User: How does this 63-residue minibinder sit on its target, 2-amino-4-hydroxy-6-hydroxymethyldihydropteridine pyrophosphokinase from Thermodesulfobacteriota?

Target: MFQPQTLKKVFLSLGSNLGNKEKYLKRALFYLEKIPFKIKKVSSIYRSAPWGFSSSKEFLNLCVLGETSLSPLSLLFEIKKIEALLGRKIYIQRKEYKDRKIDIDIILYENLIFQTDILSIPHPLFHLRAFVMKPALEIAPSWIHPKFNLTLNELYEKFKHVLNLQEIHKYTTLK

Starting design: MTELEKKFEEMAKIMDELIEKNDNRLTKKDFEKVLKEVFGEDGKEEFFKLFDEFEKSFEKKNQ

Co-folded model of the target and the binder:
């Protein structure tokens, strides 16, 4: 009996700062399950103020723990298709400058250290971003960062004075 | 695009071999070698040309 592939753990960060942000996040989760990617855990949604402007420019972020048979670059390619689809699909018949902001970032892929011009894993400096680290504590606290050789929980404690300066709050959604 | 997808698959196979041999690491130099192997001597330029065309194809469909 033979099974030819190995599933790889992946940690993703999803963000939206334009339009109906939670709807974009929910649609991104839906389309992630249409590629070779199995969602295992989804964090709470977190809200942060964007640099530069008013509350209409706030970010909503969540993280996903999942499994894939895709290589890092193949996963990136499928993610780029999802990002384009969500921006184009909603406003294909009219121009809307705030309809194209769904960002899906690969934060971690197993214990891989992967450096290219279009993709870096671990995602650079994610350990300093509260919108990644707080969701990470919810769904992947024991994941070991391959460069620090610390769990994400330990990494959070190490950098908490930087992380706690960032204004970020759990987002309450009405369904 | 089908051409970029095929190139990504070729790159993925070579990179998986390098990652396994290099203790789960792929450097920018490794990536540049992969680009040369898949795309030839101008590999980096050819790759980014295809990648830019891929991203721009979605902008054109939104007019």
């Amino acid at each position: 009996m033979f099974q030819p592939q190995t599933l790889k753990k992946v940690f993703l960060s999803l963000g939206s700062n334009l339009g109906n942000k939670e709807k974009y996040l929910k649609r991104a989760l839906f389309y992630l399950e249409k590629i070779p990617f199995k969602i295992k855990k989804v964090s709470s949604i977190y809200r942060s103020a964007p640099w530069g402007f008013s509350s209409s420019k706030e970010f909503l972020n969540l993280c996903v723990l999942g499994e894939t048979s895709l290589s890092p670059l193949s996963l990136l390619f499928e993610i780029k298709k999802i990002e384009a689809l969500l921006g184009r699909k909603i406003y294909i018949q009219r121009k809307e400058y705030k309809d194209r902001k769904i960002d899906i970032d690969i934060i971690l892929y197993e214990n891989l250290i992967f450096q290219t011009d279009i993709l870096s894993i671990p995602h650079p400096l994610f350990h300093l971003r509260a919108f990644v680290m707080k969701p990470a504590l919810e769904i992947a606290p024991s994941w070991i960062h391959p460069k620090f050789n610390l769990t994400l929980n330990e990494l959070y404690e190490k950098f908490k004075h930087v992380l706690n300066l960032q204004e970020i709050h759990k987002y309450t959604t009405l369904k | 695009m089908t051409e970029l997808e095929k190139k990504f698959e070729e790159m993925a196979k070579i990179m998986d071999e390098l990652i396994e041999k290099n203790d789960n690491r792929l450097t920018k130099k490794d990536f540049e070698k992969v680009l040369k192997e898949v795309f030839g001597e101008d590999g980096k330029e050819e790759f980014f040309k295809l990648f830019d065309e891929f991203e721009k194809s979605f902008e054109k469909k939104n007019q």

Model: The binder's first helix covers a hydrophobic patch around target Leu73, Phe77 and Phe114. Binder residues 24 to 28 run alongside a target strand, making backbone hydrogen bonds to Ile113 and Gln115. The second helix meets target Thr116, and the third lays phenylalanines against target Ile118 and the helix spanning Phe77 to Ala84. Any residue numbered above 63 is the target's. All structures and binding effects here are computed predictions, not laboratory measurements.

User: Call the best design so far the template, with each step made from it. What about Glu5Gln, Phe31Tyr, Phe51Gln and Phe54Pro?

Model: Glu5 and Phe54 both touch target Phe77 and Lys81, Phe31 meets Thr116, and Phe51 meets Ile118. The set is predicted to be very harmful, leaving no reliable placement. Proline probably disrupts the third helix, though no change is isolated.

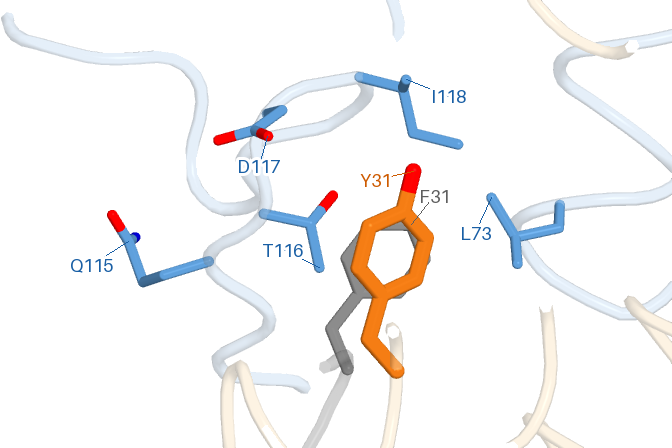
Phe31Tyr is shown with the old side chain gray, the new one orange, and target residues, including Thr116 and Ile118, blue. Each close-up shows one of several predicted models, with close polar atoms joined by dashes; only those that persist from model to model count as bonds in the text.

User: And Phe8Val, Ala12His, Phe31His and Glu55Lys?

Model: Phe8 rests on target Phe77, Ala12 grazes Ser71, Phe31 touches Thr116, and Glu55 forms a salt bridge with Lys80. This step is predicted to be harmful. His12 gains hydrogen bonds to Ser71 and Ser74 and His31 keeps Thr116, but Val8 and Lys55 lose their partners, which may outweigh the gain.

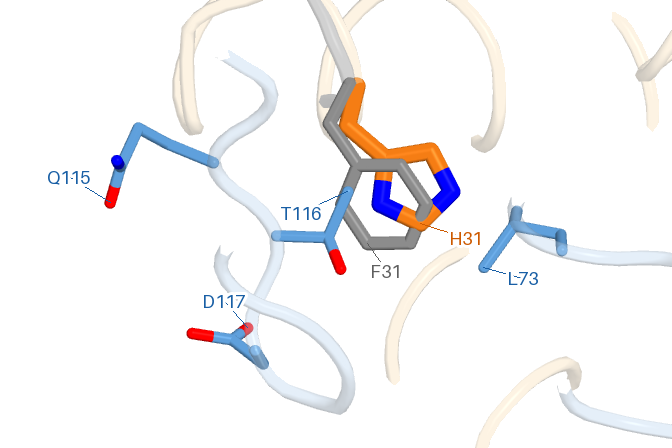
Phe31His appears near target Leu73 and Thr116.

User: What do Arg25Ile, Phe48Tyr and Phe58Tyr do?

Model: Arg25 lies against target Ile113, Phe48 against Asp117 and Ile118, and Phe58 against Ala84. They are predicted to be harmless, with no real gain. Ile25 keeps its contact, Tyr48 adds a hydrogen bond to Asp117, and Tyr58 also reaches Lys81, so extra contacts need not improve a design.

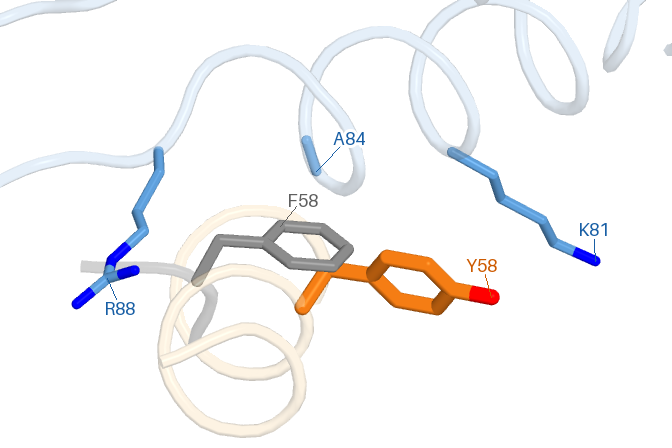
Phe58Tyr is drawn with target Lys81, Ala84 and Arg88.

User: How about Asn24Gln, Thr27Ile, Phe47Trp and Phe58Tyr?

Model: Asn24 hydrogen-bonds to target Asn111 and Ile113, Thr27 brushes Gln115, Phe47 touches Ile118, and Phe58 touches Ala84. The combination is predicted to be severely harmful, and no dependable complex emerges. Tyr58 is tolerated in the previous step, so suspicion falls on the loop changes or the bulky tryptophan.

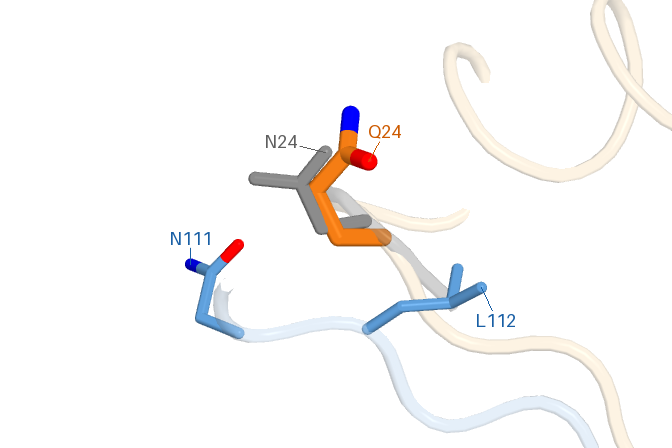
Asn24Gln appears beside target Asn111 and Leu112.

User: And Arg25Asp, Phe54Glu and Asn62Phe?

Model: Arg25 contacts target Ile113, Phe54 spans Phe77, Lys80 and Lys81, and Asn62 meets Arg88. These are predicted to be very harmful, with the binder's position left uncertain. Putting a charge where an aromatic ring packs is a plausible cause.

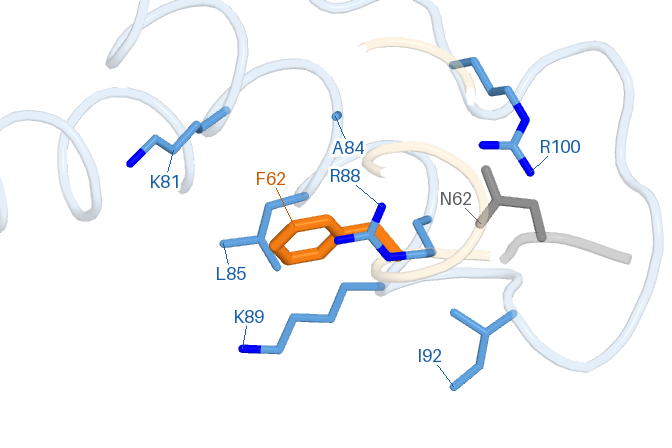
Asn62Phe, laid onto the earlier design's pose, is shown near target Leu85 and Arg88.

User: What about Leu26Ile, Phe48Tyr, Asp52Lys and Phe58Tyr?

Model: Leu26 pairs with the target strand and leans on Phe114. Phe48 touches Asp117 and Ile118, Phe58 touches Ala84, and Asp52 has no consistent partner. This step is predicted to be helpful and becomes the template. Ile26 preserves the leucine's contacts, Tyr48 hydrogen-bonds to Asp117, and Tyr58 adds Lys81. Binder Met11, Asp16 and Ile19 gain contacts while Glu5 loses its own. Since the tyrosines bring no gain alongside Arg25Ile, the difference may lie with isoleucine, whose branching suits an extended backbone, or with Lys52, although it makes no lasting contact.

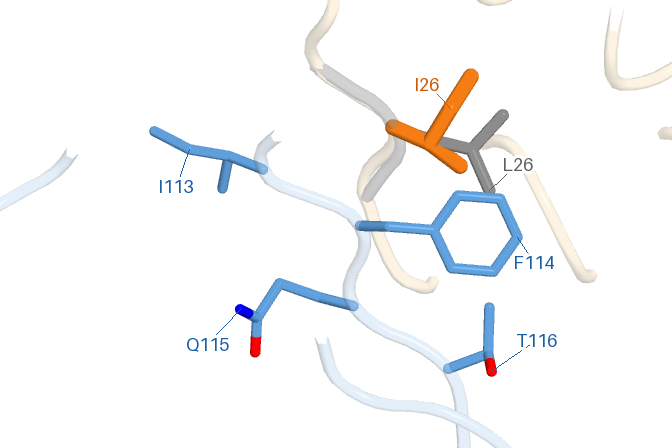
Leu26Ile is drawn beside target Ile113, Phe114 and Gln115.

User: From there, what do Ala12Gly, Ile26Tyr, Phe47Leu and Lys61Pro do?

Model: Ala12 skims target Ser71 and Ser74, Ile26 sits on Phe114, Phe47 meets Ile118, and Lys61 grazes Arg88. Together they are predicted to be strongly harmful. There is no trustworthy pose to interpret, but glycine and proline can destabilize helices, and tyrosine may crowd the strand.

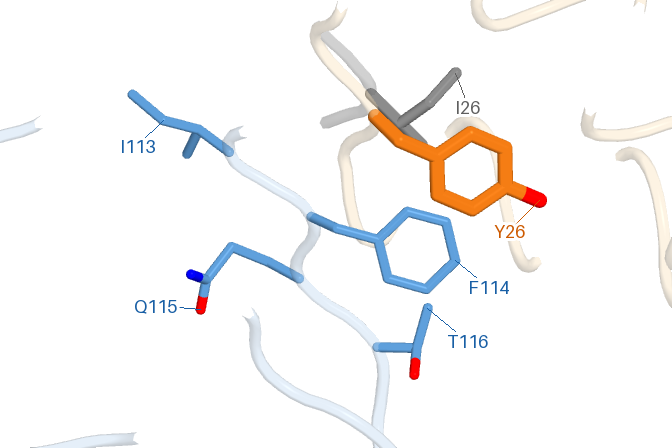
Ile26Tyr appears with target Ile113 through Thr116.

User: And Asp16Lys, Arg25Gln and Lys28Thr?

Model: Asp16 touches target Ser71, Arg25 touches Ile113, and Lys28 bonds to Gln115's backbone while pairing with Asp117. The changes are predicted to be very harmful. Gln25 and Thr28 stay on the strand, but the Asp117 salt bridge goes, Lys16 lacks a partner, and binder Met15 and Ile19 lose some packing. Lost charge pairing and a looser first helix may both contribute.

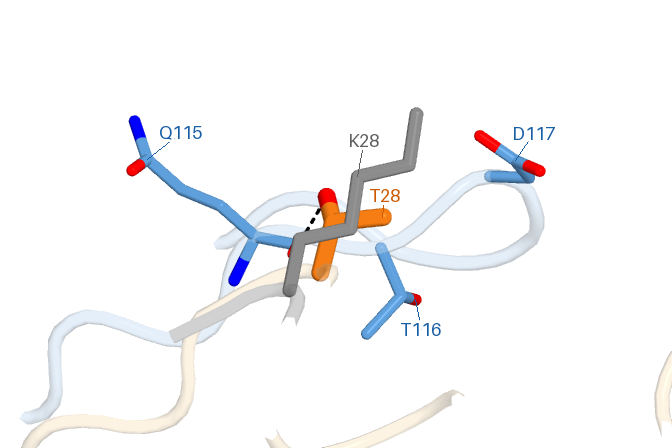
Lys28Thr is shown with target Gln115, Thr116 and Asp117.

User: How do Ala12Met and Ile26Val fare?

Model: Ala12 only brushes target Ser71 and Ser74, while Ile26 holds the strand at Phe114. The pair is predicted to be harmless, leaving the template in place. Val26 keeps the same contacts, suggesting that another small branched residue fits. Met12 reaches Leu73, Ser74 and Phe77, perhaps offset by contacts lost at binder Met11, Asp16 and Phe31.

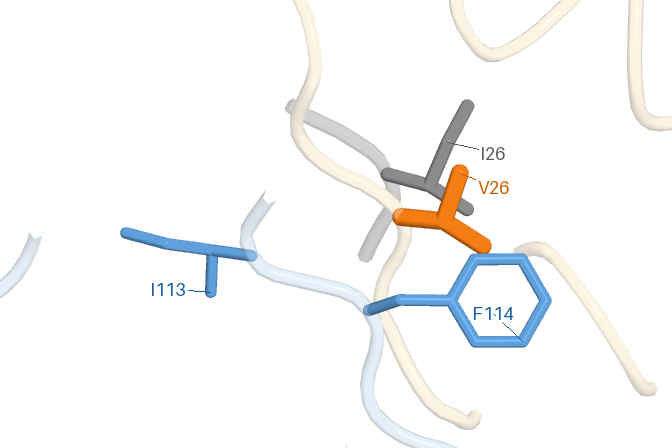
Ile26Val appears against target Ile113 and Phe114.

User: What about Met11Leu and Asp16Ala?

Model: Met11 lies on target Leu73 and Phe77, and Asp16 on Ser71. This pair is predicted to be very helpful and is carried into the template. The binder shifts, with Leu11 keeping Leu73 and Ala16 just grazing Ser71. The contacts alone do not explain the gain. Both new residues favor helices, and removing a carboxylate may lower the cost of shedding water here.

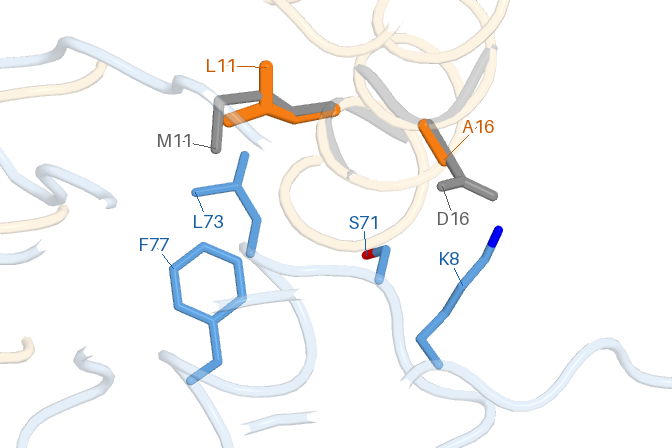
Met11Leu and Asp16Ala are drawn with target Ser71, Leu73 and Phe77.

User: And Glu10Arg, Ile26Phe, Tyr48Phe and Tyr58Phe?

Model: Glu10 has no regular partner, Ile26 touches target Phe114, Tyr48 hydrogen-bonds to Asp117, and Tyr58 covers Lys80, Lys81 and Ala84. The set is predicted to be highly harmful. The pose moves, Phe26 spreads onto Thr116, Phe48 lacks the hydrogen bond, and Phe58 loses Lys80. As with tyrosine, a ring at 26 may be too large, though the missing hydroxyls could also matter.

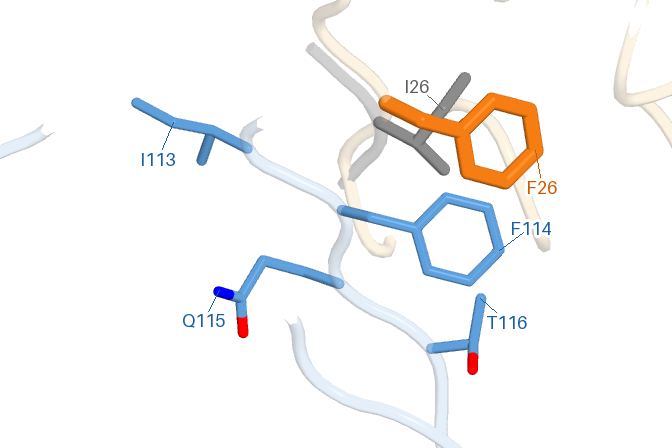
Ile26Phe is shown near target Phe114 and Thr116.

User: What happens with Glu55Leu, Glu59Lys and Lys60Arg?

Model: Glu55 hardly reaches target Lys80, Glu59 has no stable contact, and Lys60 skims Asp99. Predicted to be helpful, these changes join the template. In a shifted pose, Leu55 packs against Lys80, Lys81 and Ile90, Lys59 meets Ala84, and Arg60 stays free. Binder Tyr48 gains Ile92, and Lys44 pairs with Asp117. Leucine probably suits the lysines' hydrocarbon stems and the nearby isoleucine, but its share cannot be separated.

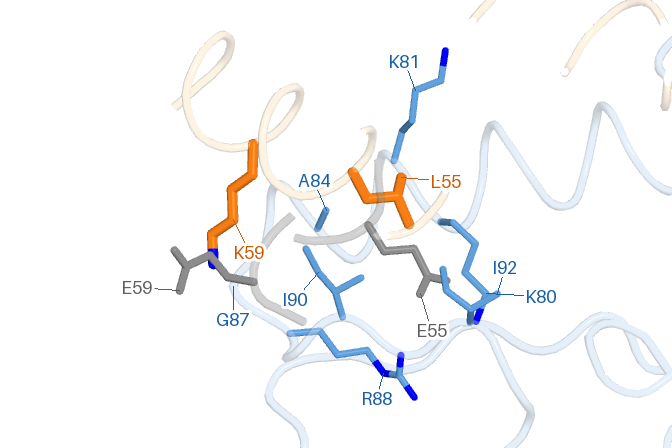
Glu55Leu and Glu59Lys appear near target Lys80, Ala84 and Ile90, with the old binder laid onto the new pose.

User: How about Asn24Gly and Arg25Ile?

Model: Asn24 hydrogen-bonds to target Asn111, touches Leu112 and pairs with the backbone of Ile113, where Arg25 also rests. This step is predicted to be very harmful. Gly24 retains only the backbone pairing, Ile25 scarcely reaches Ile113, and binder Tyr48 and Phe51 come off Ile92. The harm may involve that distant loosening as well as the local losses.

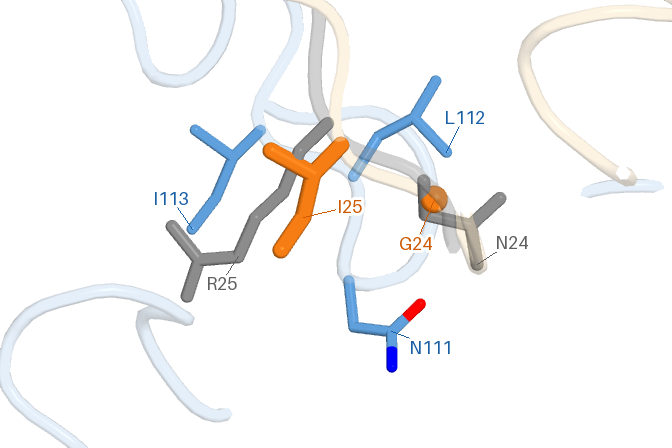
Asn24Gly and Arg25Ile are drawn with target Asn111, Leu112 and Ile113.

User: And Asn24Gly and Arg25Ile together with Phe51Leu and Lys56Glu?

Model: The loop starts as before, while Phe51 touches target Phe77, Lys80 and Ile92, and Lys56 touches Ile90. This combination is predicted to be harmless, about level with the template, which stays. Gly24 still lacks the Asn111 bond, but Ile25 holds Ile113, Leu51 keeps Phe77 and Ile92, and Glu56 keeps Ile90. The cost of the loop changes apparently depends on how the third helix sits.

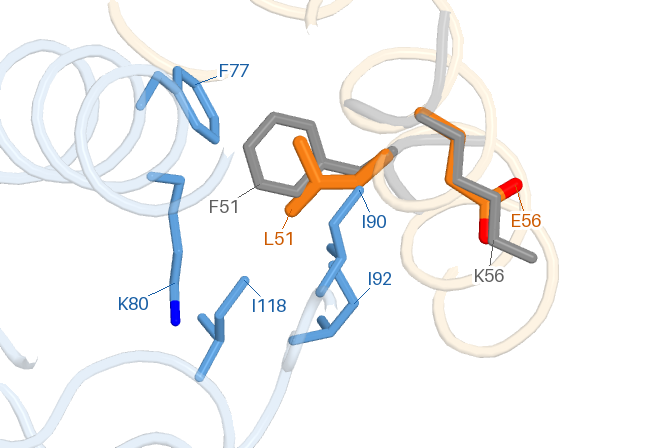
Phe51Leu and Lys56Glu appear with target Phe77, Ile90 and Ile92.

User: What do Ile19Met, Asn24Trp and Lys28Arg do?

Model: Ile19 nestles among target Pro72, Leu112 and Phe114, Asn24 bonds to Asn111, and Lys28 pairs with Asp117. They are predicted to be harmful. Arg28 keeps the salt bridge, and Trp24 trades the Asn111 bond for packing on target Lys8, Tyr109 and Glu110. Met19 loses Phe114, and binder Tyr48 and Phe51 again leave Ile92, which may account for the decline.

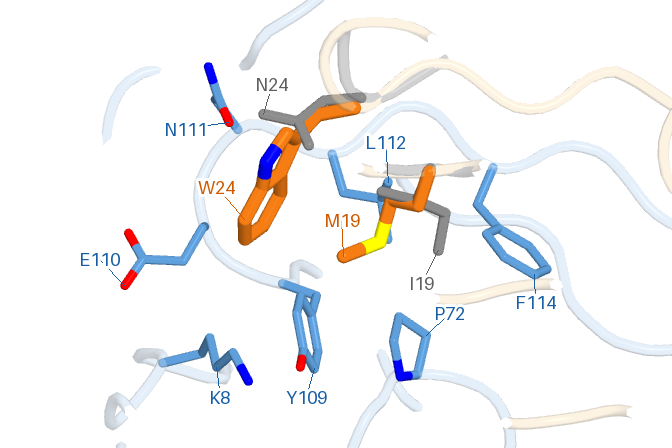
Asn24Trp and Ile19Met are shown with target Pro72, Tyr109, Leu112 and Phe114.

User: And Phe47Ser with Lys59Ala?

Model: Phe47 bridges target Phe77 and Ile118, and Lys59 touches Ala84. The pair is predicted to be severely harmful. Ser47 loses touch with the target, Ala59 makes a backbone hydrogen bond to Arg88, and binder Tyr48 and Phe51 lose Ile92. A small polar residue probably cannot fill the ring's hydrophobic space.

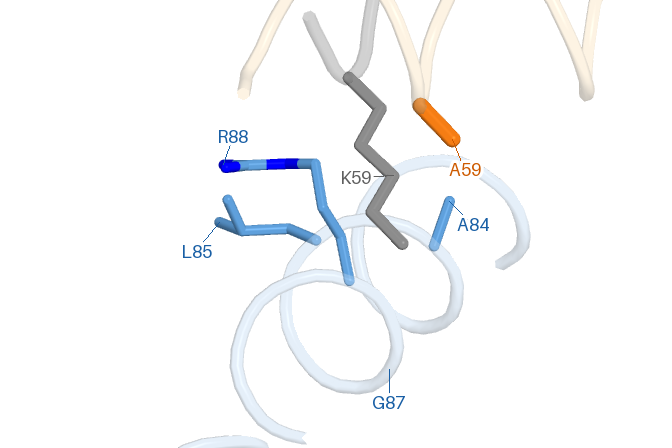
Lys59Ala appears near target Ala84 and Arg88.

User: What about Phe51Val and Asn62Ile?

Model: Phe51 contacts target Phe77, Lys80 and Ile92, while Asn62 brushes Leu85. These are predicted to be very harmful. Ile62 settles on Leu85, but Val51 finds no steady partner. Valine seems too short for a gap that leucine can span.

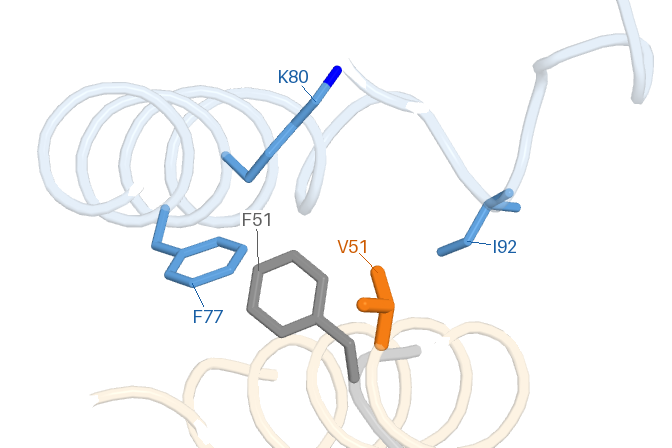
Phe51Val is drawn with target Phe77, Lys80 and Ile92.

User: How do Arg25Gln, Phe31Pro, Tyr48Arg and Lys59Arg fare?

Model: Arg25 meets target Ile113, Phe31 covers Thr116 and Ile118, Tyr48 touches Ile92, Gln93 and Ile118, and Lys59 meets Ala84. The set is predicted to be strongly harmful, with no convincing bound arrangement. Proline in the second helix and a charge between target isoleucines are both plausible causes.

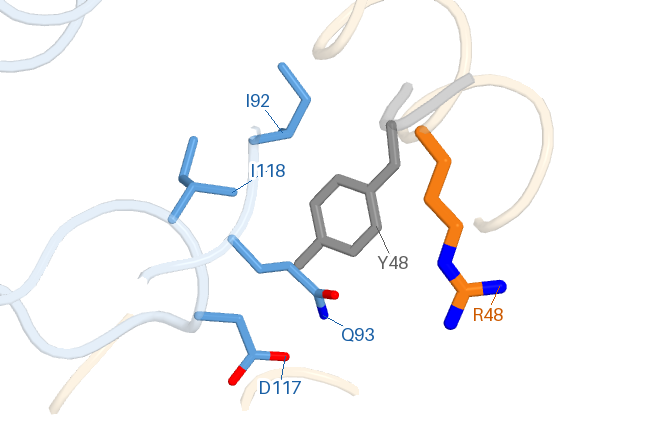
Tyr48Arg, laid onto the earlier design's pose, appears with target Ile92, Asp117 and Ile118.

User: And Ile19Val with Ile26Lys?

Model: Both isoleucines touch target Phe114, with Ile19 also on Pro72 and Leu112, and Ile26 bonded to the strand. This step is predicted to be very harmful. Val19 keeps only Leu112, Lys26 disengages, and binder Asn24 loses its hydrogen bonds. Hydrophobic packing around Phe114 probably supports the backbone pairing.

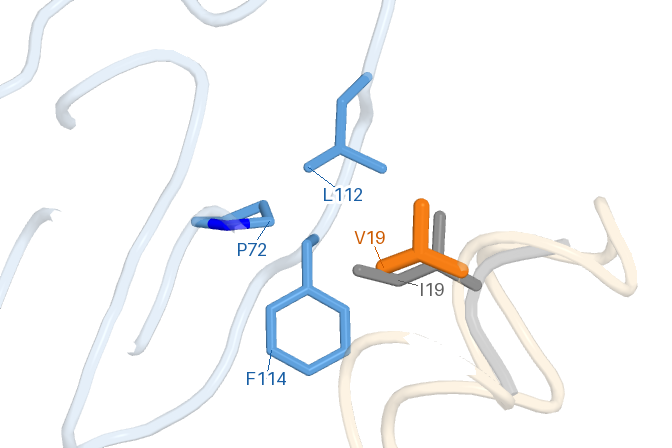
Ile19Val is shown with target Pro72, Leu112 and Phe114.

User: Which design is best overall?

Model: It is the current template: MTELEKKFEELAKIMAELIEKNDNRITKKDFEKVLKEVFGEDGKEEFYKLFKEFLKSYKRKNQ

It carries Leu26Ile, Phe48Tyr, Asp52Lys and Phe58Tyr, then Met11Leu and Asp16Ala, then Glu55Leu, Glu59Lys and Lys60Arg. It is predicted to bind far better than the start, with a confidently modelled interface.

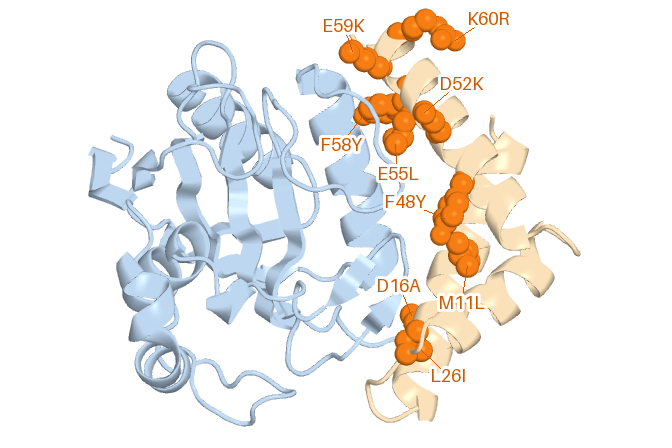
The final complex shows the target in pale blue and the binder in pale orange, with side chains that differ from the start as orange spheres.

User: What does this target want from a binder?

Model: The predictions favor backbone pairing with target Ile113 and Gln115, supported by branched hydrophobic residues around Phe114: isoleucine at binder position 19, and isoleucine or valine at 26. In the first helix, they favor Leu11 and Ala16 together. Near target Asp117, the best design has positive side chains at 28 and 44.

Along the binder's third helix, they favor broad nonpolar coverage of target Phe77, Ile90, Ile92 and Ile118 and the neighboring lysine stems. That means phenylalanine at 47 and 54, tyrosine at 48 and 58, phenylalanine or possibly leucine at 51, and leucine at 55.

They argue against prolines in helices, rings or lysine at 26, and small side chains at 47 or 51. Because the changes come in groups, these preferences are inferences, and a change's effect can depend on what accompanies it.